# Editing a minibinder against a TraR/DksA family regulator

The target, a TraR/DksA family transcriptional regulator from Bacteroidota: MPELNKPEIRQKIKSEIQKTEKLISEYIELTQPIEPENAIGRISRMDAINNKSVTEAALRKAREKLDKLKFALSKIDEENFGICIQCKAPIPIGRLLIMPQSQTCVKCSC

The starting 68-residue binder: SEMIMQMAYAVRRLRRKYGPGKRGLREARKAIRAIARRHGFDDLADDVDMMSLAQLSEMTDAILRSLQ

Predicted starting complex, target first:
Amino acid sequence: MPELNKPEIRQKIKSEIQKTEKLISEYIELTQPIEPENAIGRISRMDAINNKSVTEAALRKAREKLDKLKFALSKIDEENFGICIQCKAPIPIGRLLIMPQSQTCVKCSC
Amino acid sequence: SEMIMQMAYAVRRLRRKYGPGKRGLREARKAIRAIARRHGFDDLADDVDMMSLAQLSEMTDAILRSLQ
Repeated sequence: MPELNKPEIRQKIKSEIQKTEKLISEYIELTQPIEPENAIGRISRMDAINNKSVTEAALRKAREKLDKLKFALSKIDEENFGICIQCKAPIPIGRLLIMPQSQTCVKCSC
Repeated sequence: SEMIMQMAYAVRRLRRKYGPGKRGLREARKAIRAIARRHGFDDLADDVDMMSLAQLSEMTDAILRSLQ
């Protein structure tokens, strides 16, 4: 079994937090109010509303990921880090290296 | 890490060759499993075998982000 890689996982969590925070900031800028005075009028406003809805969905998903990442960082030094919150089975260390926000094993994630 | 970078290069190549759909994901599963076993992560390799295509798509996206 590979040795526990908590330092590597911690660095991955921190990197993913930074990337996710940057993405959230970009999505917030894209959801700023849109001036109604462009030459295309009603059609342009409807396109902007549709783009805003898609961006707001992406923003919600990014905030959910950030919450999970911050939780993982707060738990990484605890003995129970890396176990499934539902069934308590170990989550493979390799999966945590790739997706450190993971909270459930593959079976409970279905 | 070297495992994750090897996975990322393999997944990128396979997505370019076979597309992001079912064929590309099945090939990516094979590559990720093989690379995980080579690096001693047998439980990850077993995990990848049990993943749905949706779970695998999420993992491949996460792997590819390591190239950014």

The site includes the target's Pro92 to Met99, nearby Val106 and Pro2, and the helical residues Glu16 and Lys19. All structures and binding changes here are computed predictions, not observations. Edited residues belong to the binder, and the partners they touch belong to the target. Each step is compared with the working design, the best so far.

## Step 1

Does p.Met7Tyr/p.Phe41Lys/p.Gln68Glu sacrifice binding strength? Loop residue Phe41 rests against Pro2, Ile93, Gly94 and Leu97; Met7 grazes Ile98, and Gln68 grazes Lys19.

Prediction: Yes, a great deal, and no reliable pose emerges. Lysine's charge may suit that nonpolar patch poorly, though no edit is tested alone.

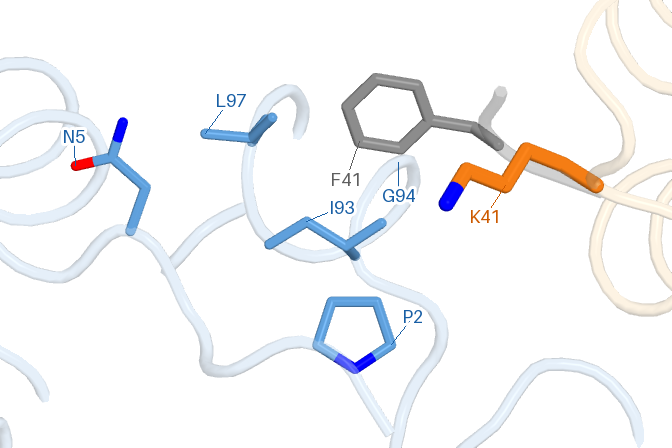
The p.Phe41Lys edit near Pro2, Ile93, Gly94 and Leu97, with the old side chain gray, the new one orange and target residues blue. Only one of the repeated predictions is pictured each time, with dashes for its possible hydrogen bonds; the description keeps to bonds found in a majority of the models.

## Step 2

In which direction does p.Gln68Asp push binding? The terminal Gln68 only brushes Lys19.

Prediction: Upward. Asp68 forms a salt bridge with Lys19, the likely source of the gain. This becomes the working design.

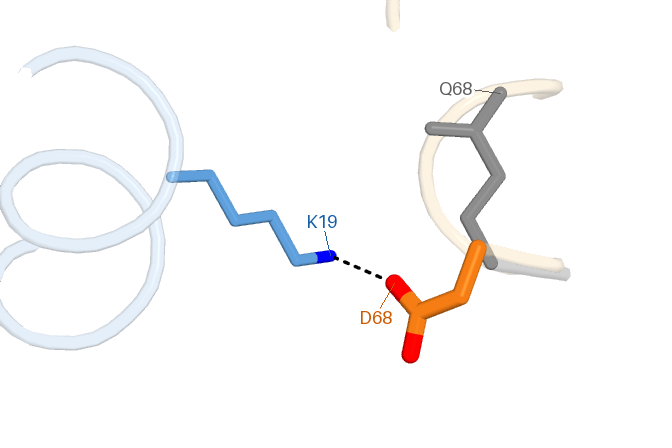
The p.Gln68Asp edit beside Lys19.

## Step 3

Tell me if p.Leu44Pro compromises binding. Leu44, in helix 3, lies against Gly94 and Arg95.

Prediction: Yes, severely, leaving no dependable pose. Proline lacks a backbone hydrogen-bond donor and probably distorts the helix while removing leucine's packing.

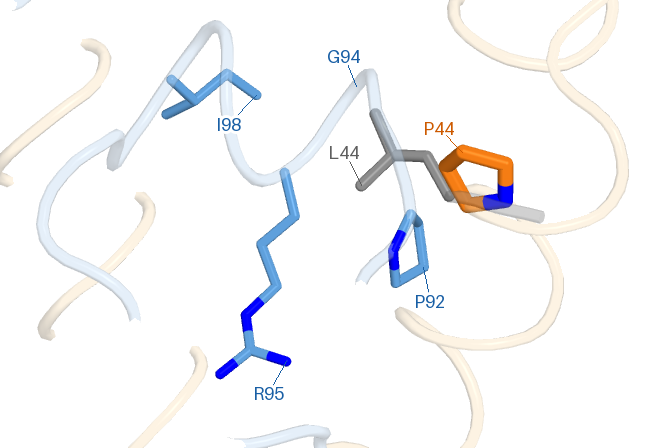
The p.Leu44Pro edit, overlaid on the earlier pose near Pro92, Gly94, Arg95 and Ile98.

## Step 4

Determine whether p.Met51Ala retains, exceeds or falls short of the working design's binding. Loop residue Met51 skims Arg95 and Val106.

Prediction: It falls far short, with no settled placement. Such light contacts do not explain the loss; methionine might support the binder's own fold.

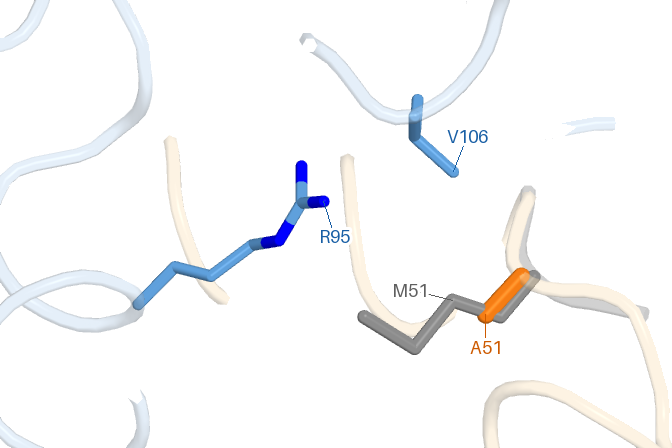
The p.Met51Ala edit, overlaid on the earlier pose near Arg95 and Val106.

## Step 5

Does p.Phe41Tyr/p.Asp47Glu/p.Met59Leu sacrifice binding strength? Phe41 now touches Gly94 and Leu97. Asp47, in helix 3, meets Pro92 and Val106 and forms a salt bridge with Arg95. Met59, in helix 4, contacts Arg95 and Met99.

Prediction: No, strength improves. Tyr41 additionally reaches Pro2 and Ile93, and Leu59 sits against Ile98 and Met99. Glu47 keeps aspartate's contacts, packs against Arg95 and hydrogen-bonds to Val106's backbone. Similar chemistry in better-fitting shapes may explain the shared gain. All three edits carry forward.

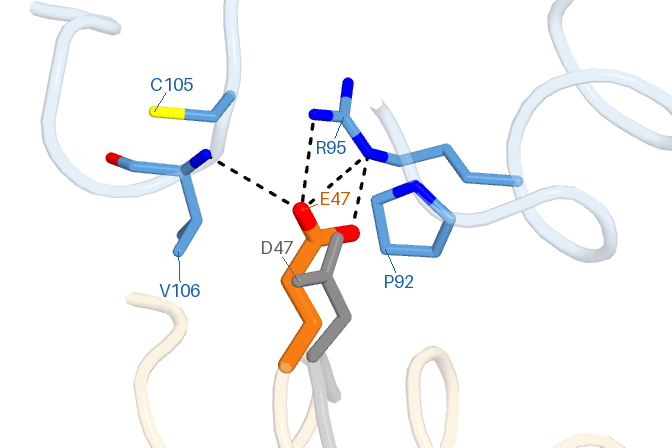
The p.Asp47Glu edit among Pro92, Arg95, Cys105 and Val106.

## Step 6

In which direction does p.Tyr41Arg/p.Glu47Ser/p.Ile63His push binding? Tyr41 covers the Leu97 patch, Glu47 pairs with Arg95, and Ile63, in helix 4, touches Ile98.

Prediction: Steeply downward, without a trustworthy pose. Losing the salt bridge and making two packing residues more polar could each contribute.

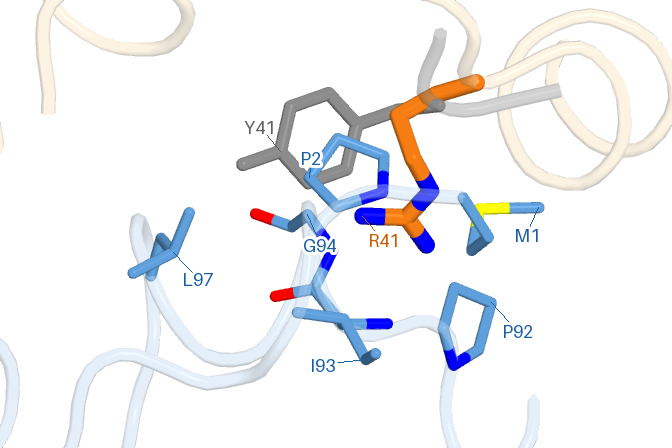
The p.Tyr41Arg edit, overlaid on the earlier pose near Pro2, Ile93, Gly94 and Leu97.

## Step 7

Tell me if p.Asp43Phe/p.Gln55Arg/p.Leu59Glu compromises binding. Asp43 touches Pro92, Gln55 hydrogen-bonds to Val106's backbone, and Leu59 contacts Ile98 and Met99.

Prediction: Yes, heavily; no convincing complex forms. Placing glutamate's charge against two hydrophobic residues is one plausible cause among the three.

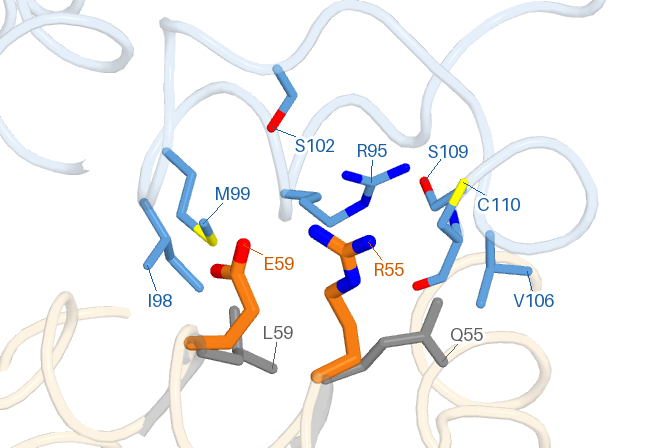
The p.Leu59Glu and p.Gln55Arg edits, overlaid on the earlier pose near Arg95, Ile98, Met99 and Val106.

## Step 8

Determine whether p.Ile4Glu/p.Gly40Asn/p.Leu59Gly/p.Asp68Tyr retains, exceeds or falls short of the working design's binding. Ile4, in helix 1, meets Leu97 and Ile98, and Leu59 meets Ile98 and Met99. Gly40 grazes Pro2, and Asp68 now only grazes Lys19.

Prediction: It falls far short, and the binder sits differently. Glu4, Gly59 and Tyr68 hold no steady contacts, while Asn40 brushes Cys110. Stripping two hydrophobic side chains from around Ile98 may loosen the interface.

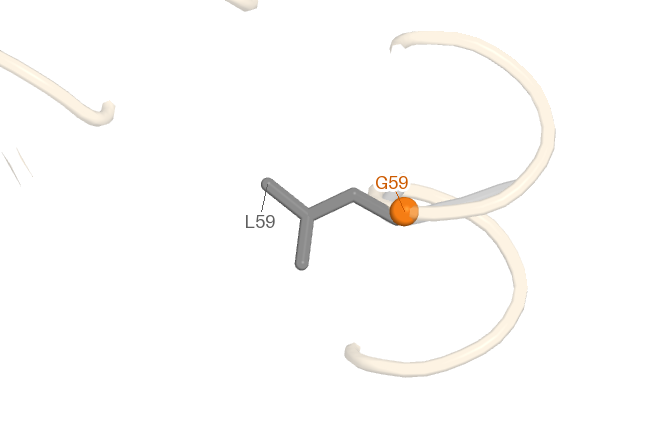
The p.Leu59Gly edit, with the old binder overlaid on the new pose and no target residue close enough to draw.

## Step 9

Does p.Arg12Leu sacrifice binding strength? Arg12, in helix 1, has no lasting target contact.

Prediction: No, strength is roughly preserved. Leu12 also lacks a partner, which probably explains the tolerance, although binder Met50 gains contact with target Lys107. The edit is not kept.

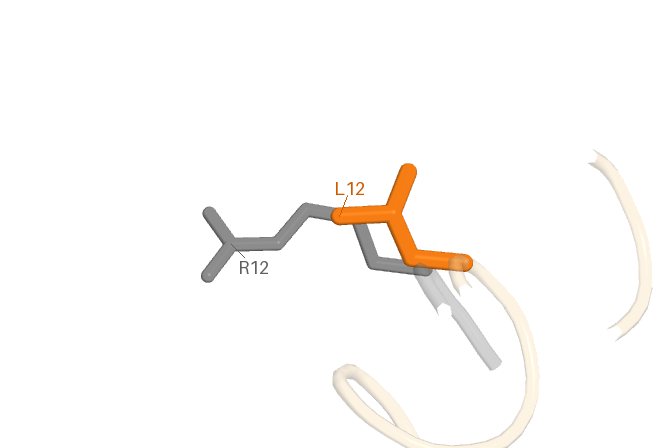
The p.Arg12Leu edit, with no target residue close enough to draw.

## Step 10

In which direction does p.Ser1Arg/p.Glu47Leu/p.Asp68Ser push binding? Ser1 skims Glu8 and Asp68 skims Lys19, while Glu47 engages Pro92, Arg95 and Val106.

Prediction: Sharply downward, with no reliable pose. Leucine can make neither glutamate's salt bridge nor its side-chain hydrogen bond, so it is the leading suspect.

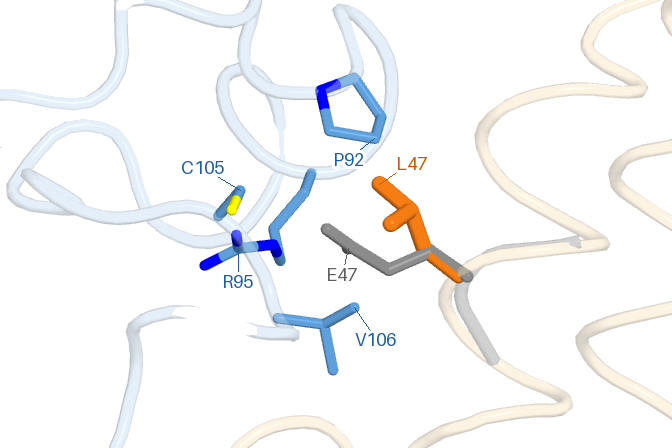
The p.Glu47Leu edit, overlaid on the earlier pose near Pro92, Arg95 and Val106.

## Step 11

Tell me if p.Asp43Trp/p.Glu47Val/p.Gln55Glu compromises binding. In helix 3, Asp43 touches Pro92 and Glu47 pairs with Arg95; Gln55, in helix 4, bonds to Val106's backbone.

Prediction: Yes, badly, and the placement is uncertain. Arg95 again loses its acidic partner at 47, tryptophan may crowd Pro92, and Glu55 lacks glutamine's hydrogen-bond donor. These effects cannot be separated.

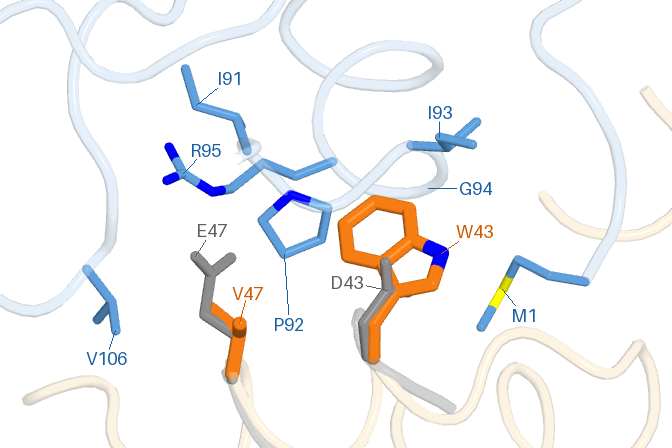
The p.Glu47Val and p.Asp43Trp edits, overlaid on the earlier pose near Met1, Pro92, Arg95 and Val106.

## Step 12

Determine whether p.Asp46Glu retains, exceeds or falls short of the working design's binding. Asp46, in helix 3, has no steady target partner.

Prediction: It roughly retains it. Glu46 keeps the charge and also finds no partner, so the extra length seems unimportant. The working design is unchanged.

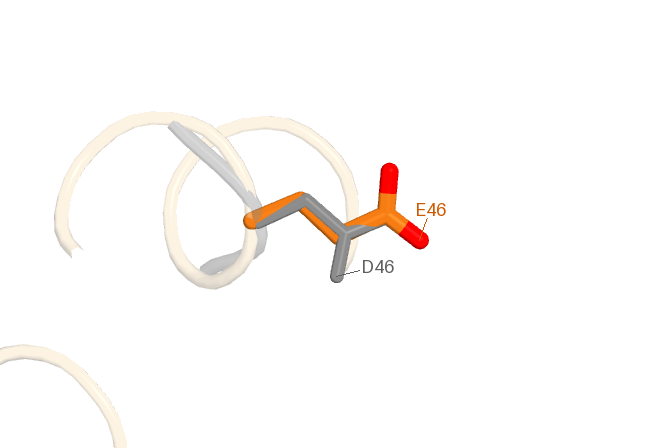
The p.Asp46Glu edit, with no target residue close enough to draw.

## Step 13

Does p.Met7Arg/p.Gln55Met/p.Ile63Ser/p.Ser66Asp sacrifice binding strength? Met7 brushes Ile98, Ile63 packs against it, Gln55 bonds to Val106's backbone, and Ser66 has no regular contact.

Prediction: Yes, greatly; no credible pose remains. Less hydrophobic cover for Ile98 and the loss of glutamine's amide may both matter.

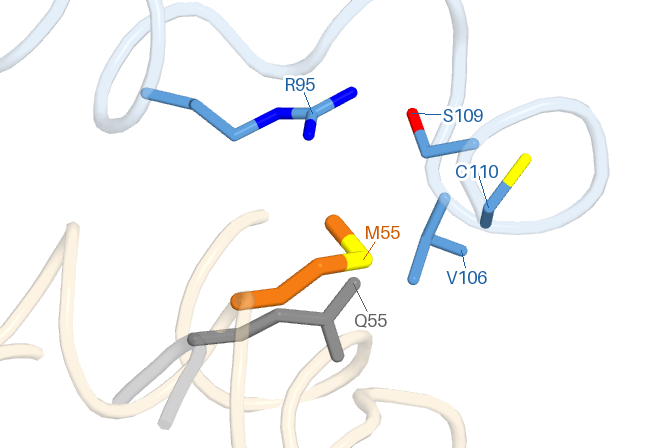
The p.Gln55Met edit near Arg95, Val106, Ser109 and Cys110.

## Step 14

In which direction does p.Ile4Val/p.Pro20Arg/p.Asp46Glu/p.Arg65Ser push binding? Ile4 touches Leu97 and Ile98; Pro20 and Asp46 lack steady contacts. Arg65, in helix 4, has a salt bridge with Glu16 and a backbone hydrogen bond to Lys19, and lies near the target's Lys65.

Prediction: Upward. Ser65 hydrogen-bonds to Glu16 and Lys19 and keeps the backbone bond. Val4 retains only Ile98, binder Met3 gains target Gly94, and Arg20 and Glu46 have no partners. Relieving repulsion from target Lys65 may help, though that edit is not isolated. All four edits join the working design.

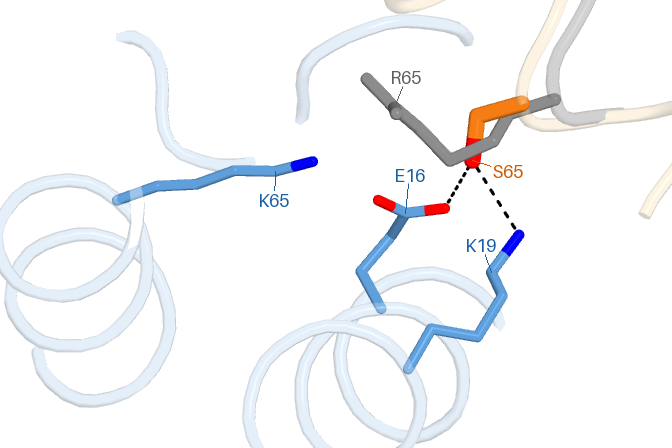
The p.Arg65Ser edit near the target's Glu16, Lys19 and Lys65.

## Step 15

Tell me if p.Leu59Asn compromises binding. Leu59 nestles against Ile98 and Met99.

Prediction: Yes, drastically, with no dependable pose. Asparagine is close to leucine in size but polar, so this lone edit suggests that the position needs hydrophobic packing, consistent with the glutamate and glycine variants.

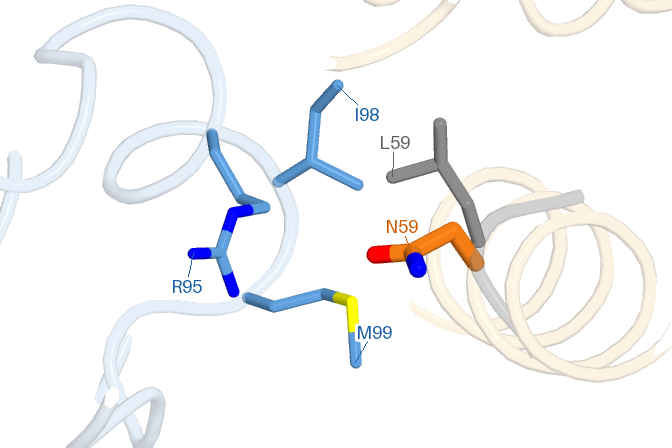
The p.Leu59Asn edit, overlaid on the earlier pose near Arg95, Ile98 and Met99.

## Step 16

Determine whether p.Met3Asn/p.Met7Ser/p.Tyr41His/p.Gln55Glu retains, exceeds or falls short of the working design's binding. Met3 touches Gly94, Met7 grazes Ile98, and Tyr41 covers Pro2, Ile93, Gly94 and Leu97. Gln55 now only skims Val106, Ser109 and Cys110.

Prediction: It falls far short. Asn3, Ser7 and His41 hold no steady contacts, while Glu55 skims the same residues. Binder Asp43 loses target Met1, Glu58 loses Met99, and Ser65 loses a hydrogen bond to Lys19. Smaller, more polar side chains probably cover the nonpolar surface less well.

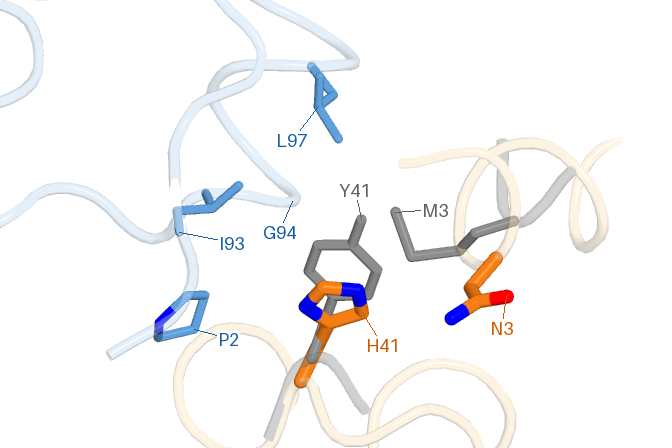
The p.Tyr41His and p.Met3Asn edits near Pro2, Ile93, Gly94 and Leu97.

## What this target wants

The best design combines steps 2, 5 and 14. It is predicted to bind far better than the start, with a confidently modelled interface.

Its sequence: SEMVMQMAYAVRRLRRKYGRGKRGLREARKAIRAIARRHGYDDLAEEVDMMSLAQLSELTDAILSSLD

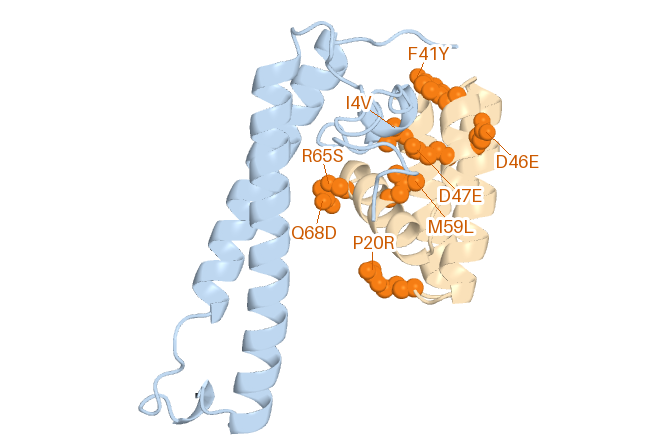
The final complex, with the target pale blue, the binder pale orange and side chains that differ from the start as orange spheres.

The predictions favor hydrophobic cover for the target's Ile93 to Met99: tyrosine or phenylalanine at binder position 41, leucine at 44, and leucine or methionine at 59, supported by Met3, Val4 and Ile63. They favor an acid at 47, glutamate in the best design, facing target Arg95. At the edge, binder Ser65 offers hydrogen bonds to target Glu16 and Lys19. Aspartate is favored at 68, although its salt bridge does not persist. Binder positions 12 and 46 tolerate the edits tried.

Single edits argue against proline at 44, alanine at 51 and asparagine at 59. Combined edits suggest, less firmly, avoiding charge or histidine at 41, loss of the acid at 47, and polar replacements facing target Ile98.